Mutating a minibinder against a Zooshikella RlpA-like protein

The target is the RlpA-like protein double-psi beta-barrel domain-containing protein from Zooshikella.

Target sequence, possibly one domain of the protein: MSGIRQYLSYASLLLLMITINQSYASAWYQQTYKGQASYYHANGTGNCSFSPSPQNLNVVALNNRDYQRSNSCGAFIEVEGPKGKAIVRVVDRCPGCKPGGLDLSKQAFQQVADLRQGRVPVRWRFIPGNVTGNIQVKFTKGTGGRFLALTVLNHKYPVRSVALRNGQGQWFELQRKPYNIFVRRARFGQGPFTLRLTDIRNEVRLTPIHIKRGQHVTTEVQF

Starting binder: MEVTYEIYEINDGFYVYTFYLRDDDGITKYRGQVEADDDPKEAIREFLQSVPEVTEEEIEDFLS

All structures and binding effects here are computed predictions that experiments would still have to confirm.

1. The first variant combines I10→V and Y30→S. Binder I10, on strand 1, rests against target F147 and I181, while Y30, on strand 3, leans on target H41. The pair is predicted to be advantageous and becomes the current lead. V10 only grazes the hydrophobic patch, but S30 hydrogen bonds to the H41 backbone, and binder P52 now meets H41 too. The smaller serine may allow a closer approach, though this variant cannot separate the two mutations.

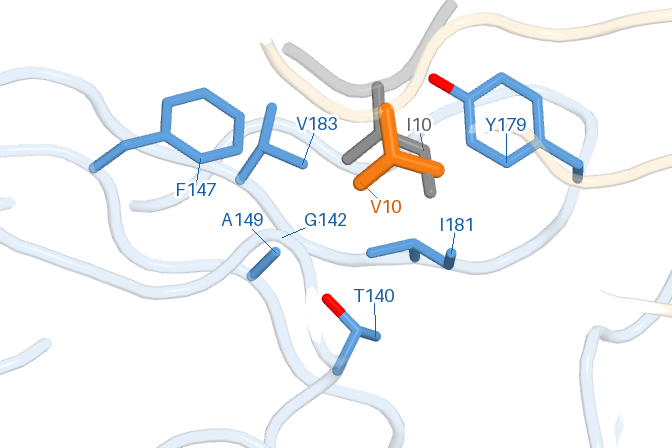
Binder I10→V near target F147, Y179 and I181, with the old side chain gray, the new one orange and target residues blue. Throughout, dashed lines are the polar contacts of just the one model drawn; the text goes by what most predictions agree on, which may be fewer bonds.

2. S30→Y restores the tyrosine in place of the serine bonded to the backbone of target H41. The prediction is that this is damaging, so S30 stays. Y30 lies against H41 again, but the hydrogen bond and the binder's P52 contact disappear, despite gains along strand 1. Serine is thus favored over tyrosine, probably because its short side chain reaches the backbone without holding its neighbors away.

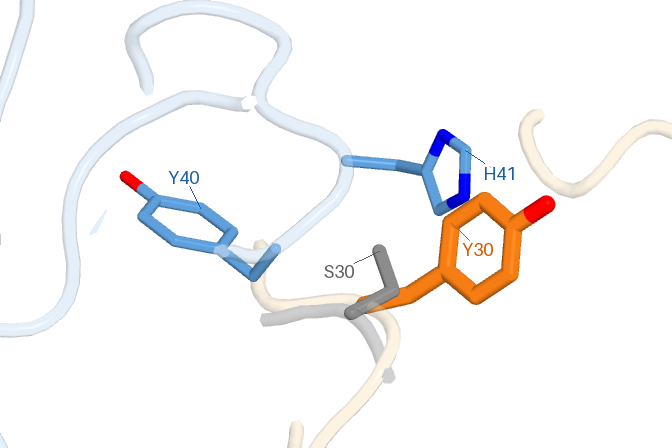
Binder S30→Y beside target Y40 and H41.

3. V10→L comes with R22→F. Binder V10 lightly brushes the patch around target F147 and I181, and R22, on strand 2, has no consistent partner. This variant is predicted to be severely damaging. L10 presses on target T140, Y179 and I181, F22 finds no stable contact, and binder V16 loses target Y179. Leucine may displace the neighboring strand, or phenylalanine may suit the binder's fold poorly.

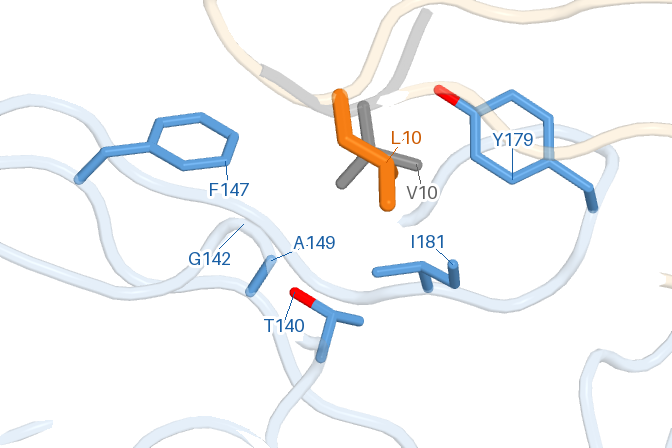
Binder V10→L among target T140, F147, Y179 and I181.

4. Three strand 1 mutations arrive together: E6→D, Y8→S and N11→A. E6 forms a salt bridge with target R93, Y8 sits against target Y179, and N11 hydrogen bonds to the target's G142 backbone and R185 while touching F147. The combination is predicted to be highly damaging, and the binder can no longer be placed reliably. Shortening all three side chains plausibly removes too much of this strand's support, but their individual costs are unknown.

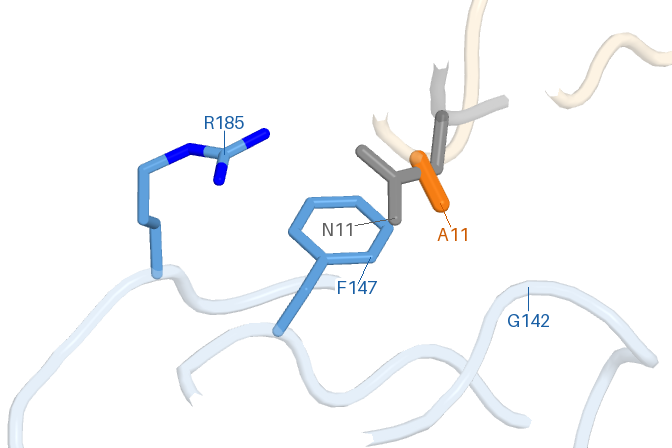
Binder N11→A with target G142, F147 and R185.

5. E9→Q removes a negative charge from a strand 1 residue that only skims target Y179. Predicted to be advantageous, it joins V10 and S30 in the current lead. Q9 makes equally little contact, although neighboring V10 now settles against target F147. The contacts at position 9 do not explain the gain, which could reflect the altered charge or a small shift of the strand.

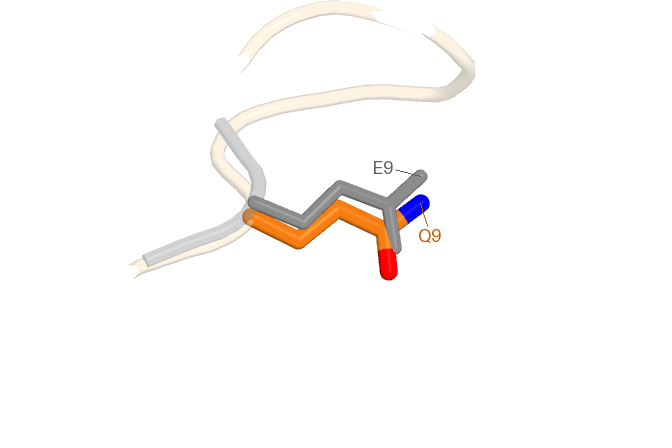
Binder E9→Q, with no target residue close enough to be drawn.

6. T28→R puts a long, positive side chain in a binder loop, where threonine makes glancing contact with target Y39, Y40 and D103. The predicted effect is strongly damaging. No dependable binding arrangement emerges, so there are no new contacts to explain the loss. Arginine appears hard to accommodate in this particular sequence, and the current lead keeps T28.

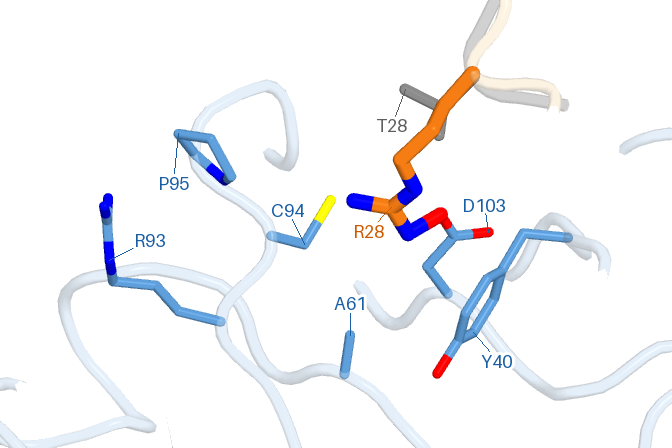
Binder T28→R near target Y40, P95 and D103.

7. R31→K keeps the positive charge on strand 3. The arginine lies against target Y40, A61, D92 and C94, hydrogen bonds to the R93 backbone and forms a salt bridge with D103. Lysine is predicted to be very damaging. It retains only the Y40 contact and the salt bridge. Charge alone seems insufficient here, likely because arginine's flat guanidinium group offers more surface and more hydrogen bond donors.

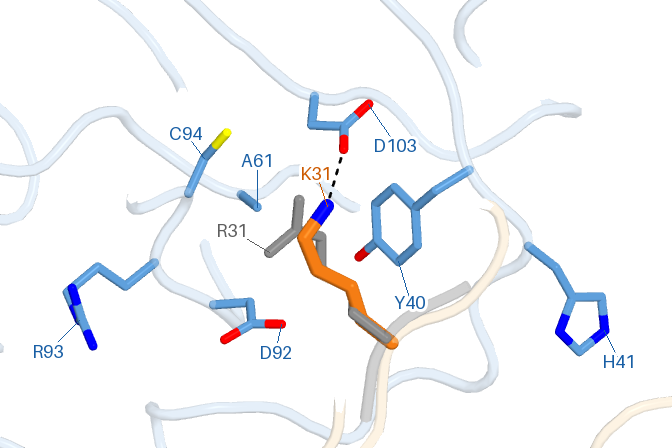
Binder R31→K among target Y40, A61, D92, R93, C94 and D103.

8. Y8→Q, Y20→H and S30→M alter strands 1, 2 and 3. The original residues contact target Y179, P95 and the H41 backbone, respectively. Together the mutations are predicted to be severely damaging, leaving the binder's position uncertain. Replacing two tyrosines may weaken packing against the target's rings, and methionine lacks serine's hydroxyl, but no single mutation can be blamed.

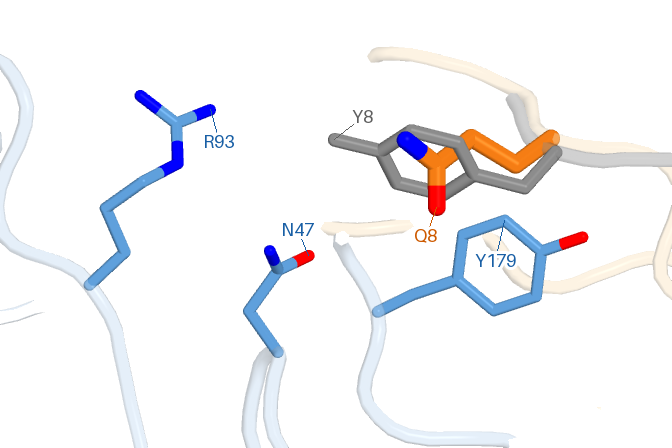
Binder Y8→Q, laid onto the earlier design's pose, near target N47, R93 and Y179.

9. S30→R by itself replaces the serine that hydrogen bonds to the backbone of target H41. It comes out as strongly damaging in the prediction, with no trustworthy model of the complex. Taken with the tyrosine result, this suggests that position 30 suits a small polar residue. Arginine can donate hydrogen bonds but is probably too long to make this one.

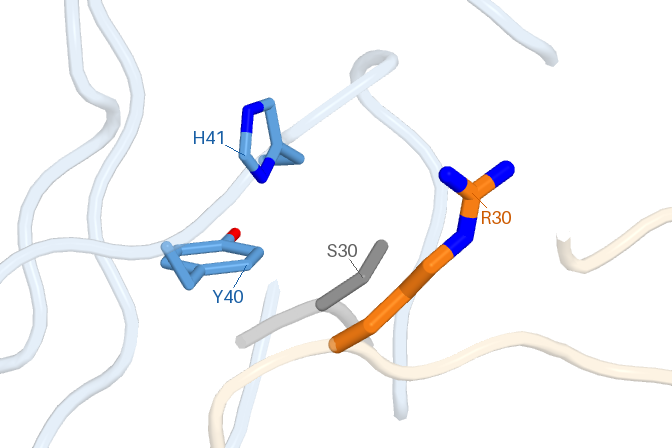
Binder S30→R next to target Y40 and H41.

10. Q33→Y is paired with P52→Y. On strand 3, Q33 bonds through its backbone to target T45 and through its side chain to the target's G46 backbone and S49. Loop residue P52 touches target H41. The variant is predicted to be highly damaging. Both tyrosines still contact those partners, but Y33 keeps only the T45 hydrogen bond, and binder S30 loses its bond to H41. Aromatic bulk seems a poor substitute for these polar contacts, though losing proline's rigidity could also matter.

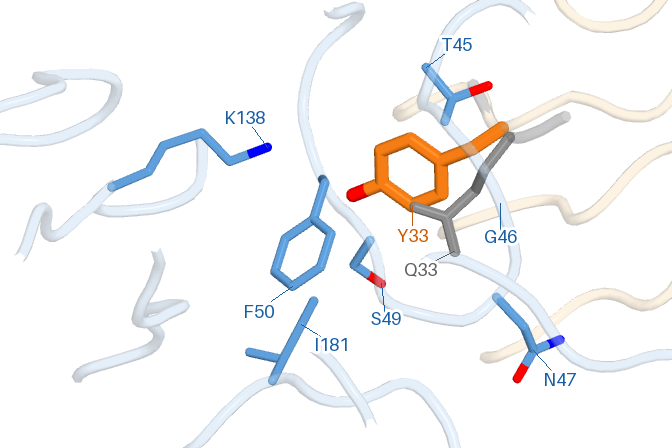
Binder Q33→Y beside target T45, G46 and S49.

11. This variant carries F14→A, G32→H and Q33→F. F14, on strand 2, covers target T140, K141 and G142. G32 sits loosely by target T45, G46 and D92, and Q33 bonds to target T45, G46 and S49. A very damaging effect is predicted. A14 hardly reaches the target, H32 gains a hydrogen bond to target N43, and F33 cannot form glutamine's side-chain bonds. Their loss is a plausible cause, as is crowding where glycine was.

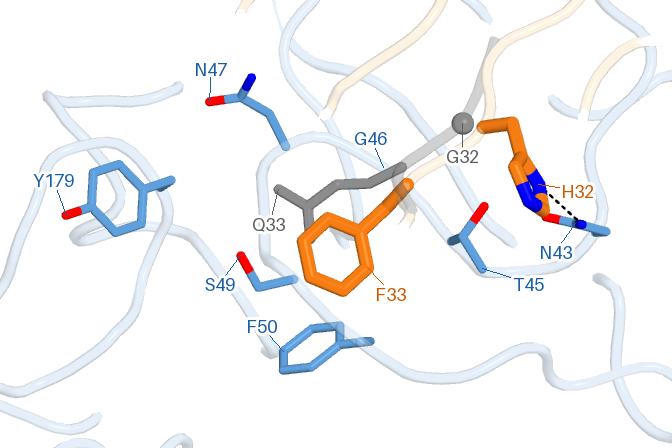
Binder Q33→F and G32→H near target N43, T45, G46 and S49.

12. V10→I adds a carbon back to the binder residue now resting on target F147 and I181. It is predicted to be tolerated, with essentially no change, and the current lead keeps valine. I10 retains both partners and adds target T140, while contacts elsewhere are both gained and lost. Either beta-branched residue appears to fit, which points to S30 as the source of the gain in variant 1.

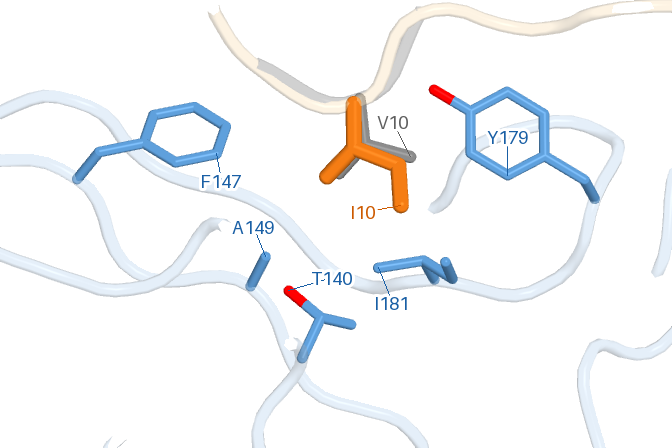
Binder V10→I among target T140, F147 and I181.

13. V10→I now comes with N11→P. V10 contacts target F147 and I181, and N11 hydrogen bonds to the target's G142 backbone and R185. The pair is predicted to be severely damaging, and no reliable placement is found. Since isoleucine alone is tolerated, proline is the likely cause. It removes asparagine's amide, lacks a backbone NH and may distort the strand.

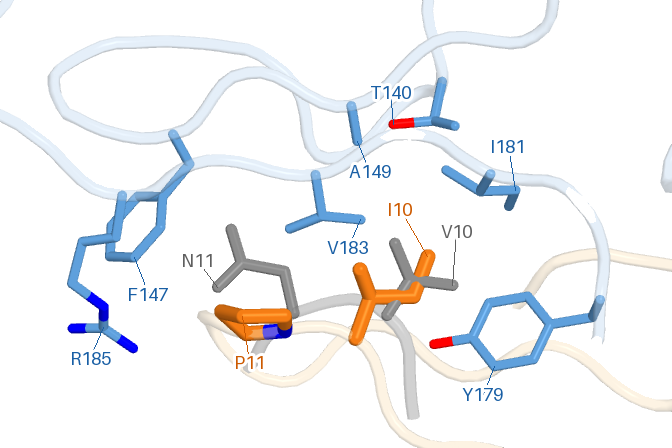
Binder V10→I and N11→P near target F147, I181 and R185.

14. T18→S and Q33→H both face one target loop. T18, on strand 2, touches and hydrogen bonds to target N47, while Q33 bonds to target T45, G46 and S49. The outcome is predicted to be strongly damaging. Both new residues preserve those hydrogen bonds, so the contacts explain the size of the loss poorly. Looser packing may contribute: S18 no longer rests on N47, and binder V10, N11 and R31 lose close packing with target I181, G142 and D92, respectively.

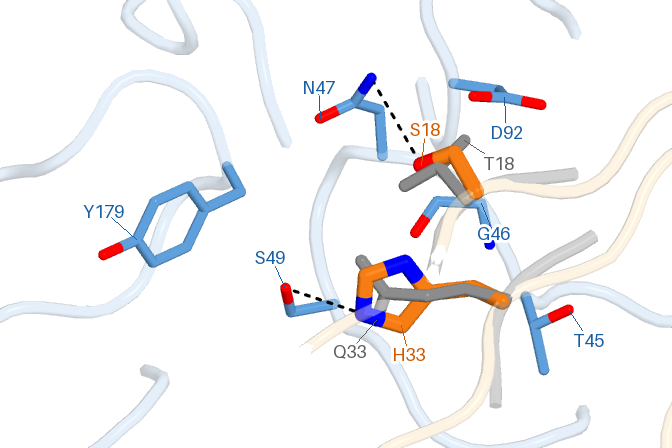
Binder Q33→H and T18→S with target T45, G46, N47 and S49.

15. F14→N, T18→N and T28→R are made together. F14 lies across target T140 to G142, T18 bonds to target N47, and T28 grazes target Y39, Y40 and D103. The set is predicted to be advantageous, and all three enter the current lead. N14 hydrogen bonds to the G142 backbone, N18 maintains the N47 interactions, and R28 has no persistent partner. Binder K29 gains a hydrogen bond to target S38, contact with Y40 and a salt bridge with D103, which may help offset some lost packing elsewhere. T28→R alone is strongly damaging in variant 6, so its effect seems to depend on context, and no one mutation can take the credit.

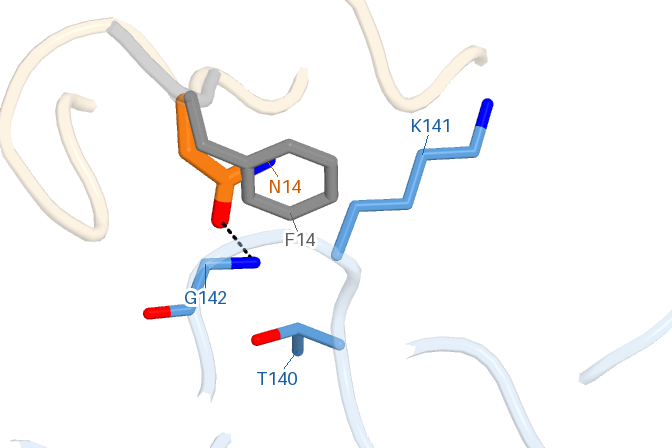
Binder F14→N beside target T140, K141 and G142.

16. N18→Y and G32→Y introduce two aromatic rings. N18 hydrogen bonds to target N47, and G32 lightly touches target N43, T45, G46 and D92. This is predicted to be highly damaging, with no credible bound arrangement, and the current lead stands. There may be too little room for tyrosine beside this target loop at one or both positions.

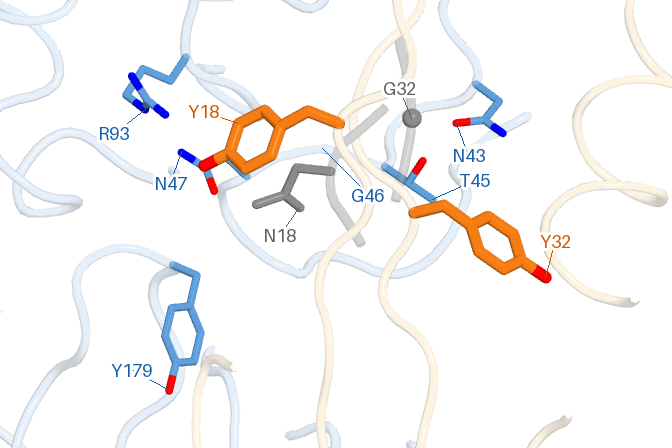
Binder N18→Y and G32→Y, laid onto the earlier design's pose, near target N43, T45, G46 and N47.

The best design is variant 15, which is predicted to be far better than the start. It carries E9→Q, I10→V, F14→N, T18→N, T28→R and Y30→S.

Final binder: MEVTYEIYQVNDGNYVYNFYLRDDDGIRKSRGQVEADDDPKEAIREFLQSVPEVTEEEIEDFLS

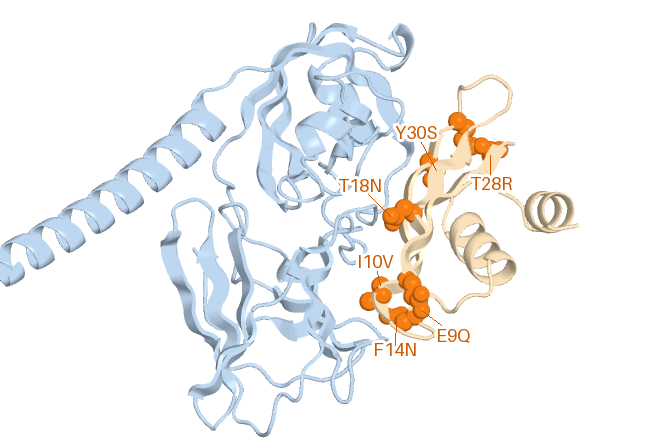
The final complex, with the target pale blue, the binder pale orange and side chains that differ from the start as orange spheres.

The predictions favor a binder whose strand 3 makes closely fitted polar contacts. Binder K29 and R31 pair with the backbone of target H41, and both form salt bridges with target D103. Serine is favored at position 30, arginine over lysine at 31, and glutamine at 33 for bonding to target G46 and S49. Every variant replacing Q33 fares much worse, though each also carries other mutations.

On strand 1, the favored pattern is valine or isoleucine at 10 against target F147, asparagine at 11 for target G142 and R185, and glutamine over glutamate at 9. Binder E6 and Y8, facing target R93 and Y179, look worth keeping, although neither is tested alone. On strand 2, asparagines at 14 and 18 suit target G142 and N47, with support only as a set with R28.

The predictions argue against bulky residues at 30, proline at 11 and arginine at 28 on its own. With less certainty, they also discourage rings at 18, 32 and 33, and shortening several strand 1 contact residues at once.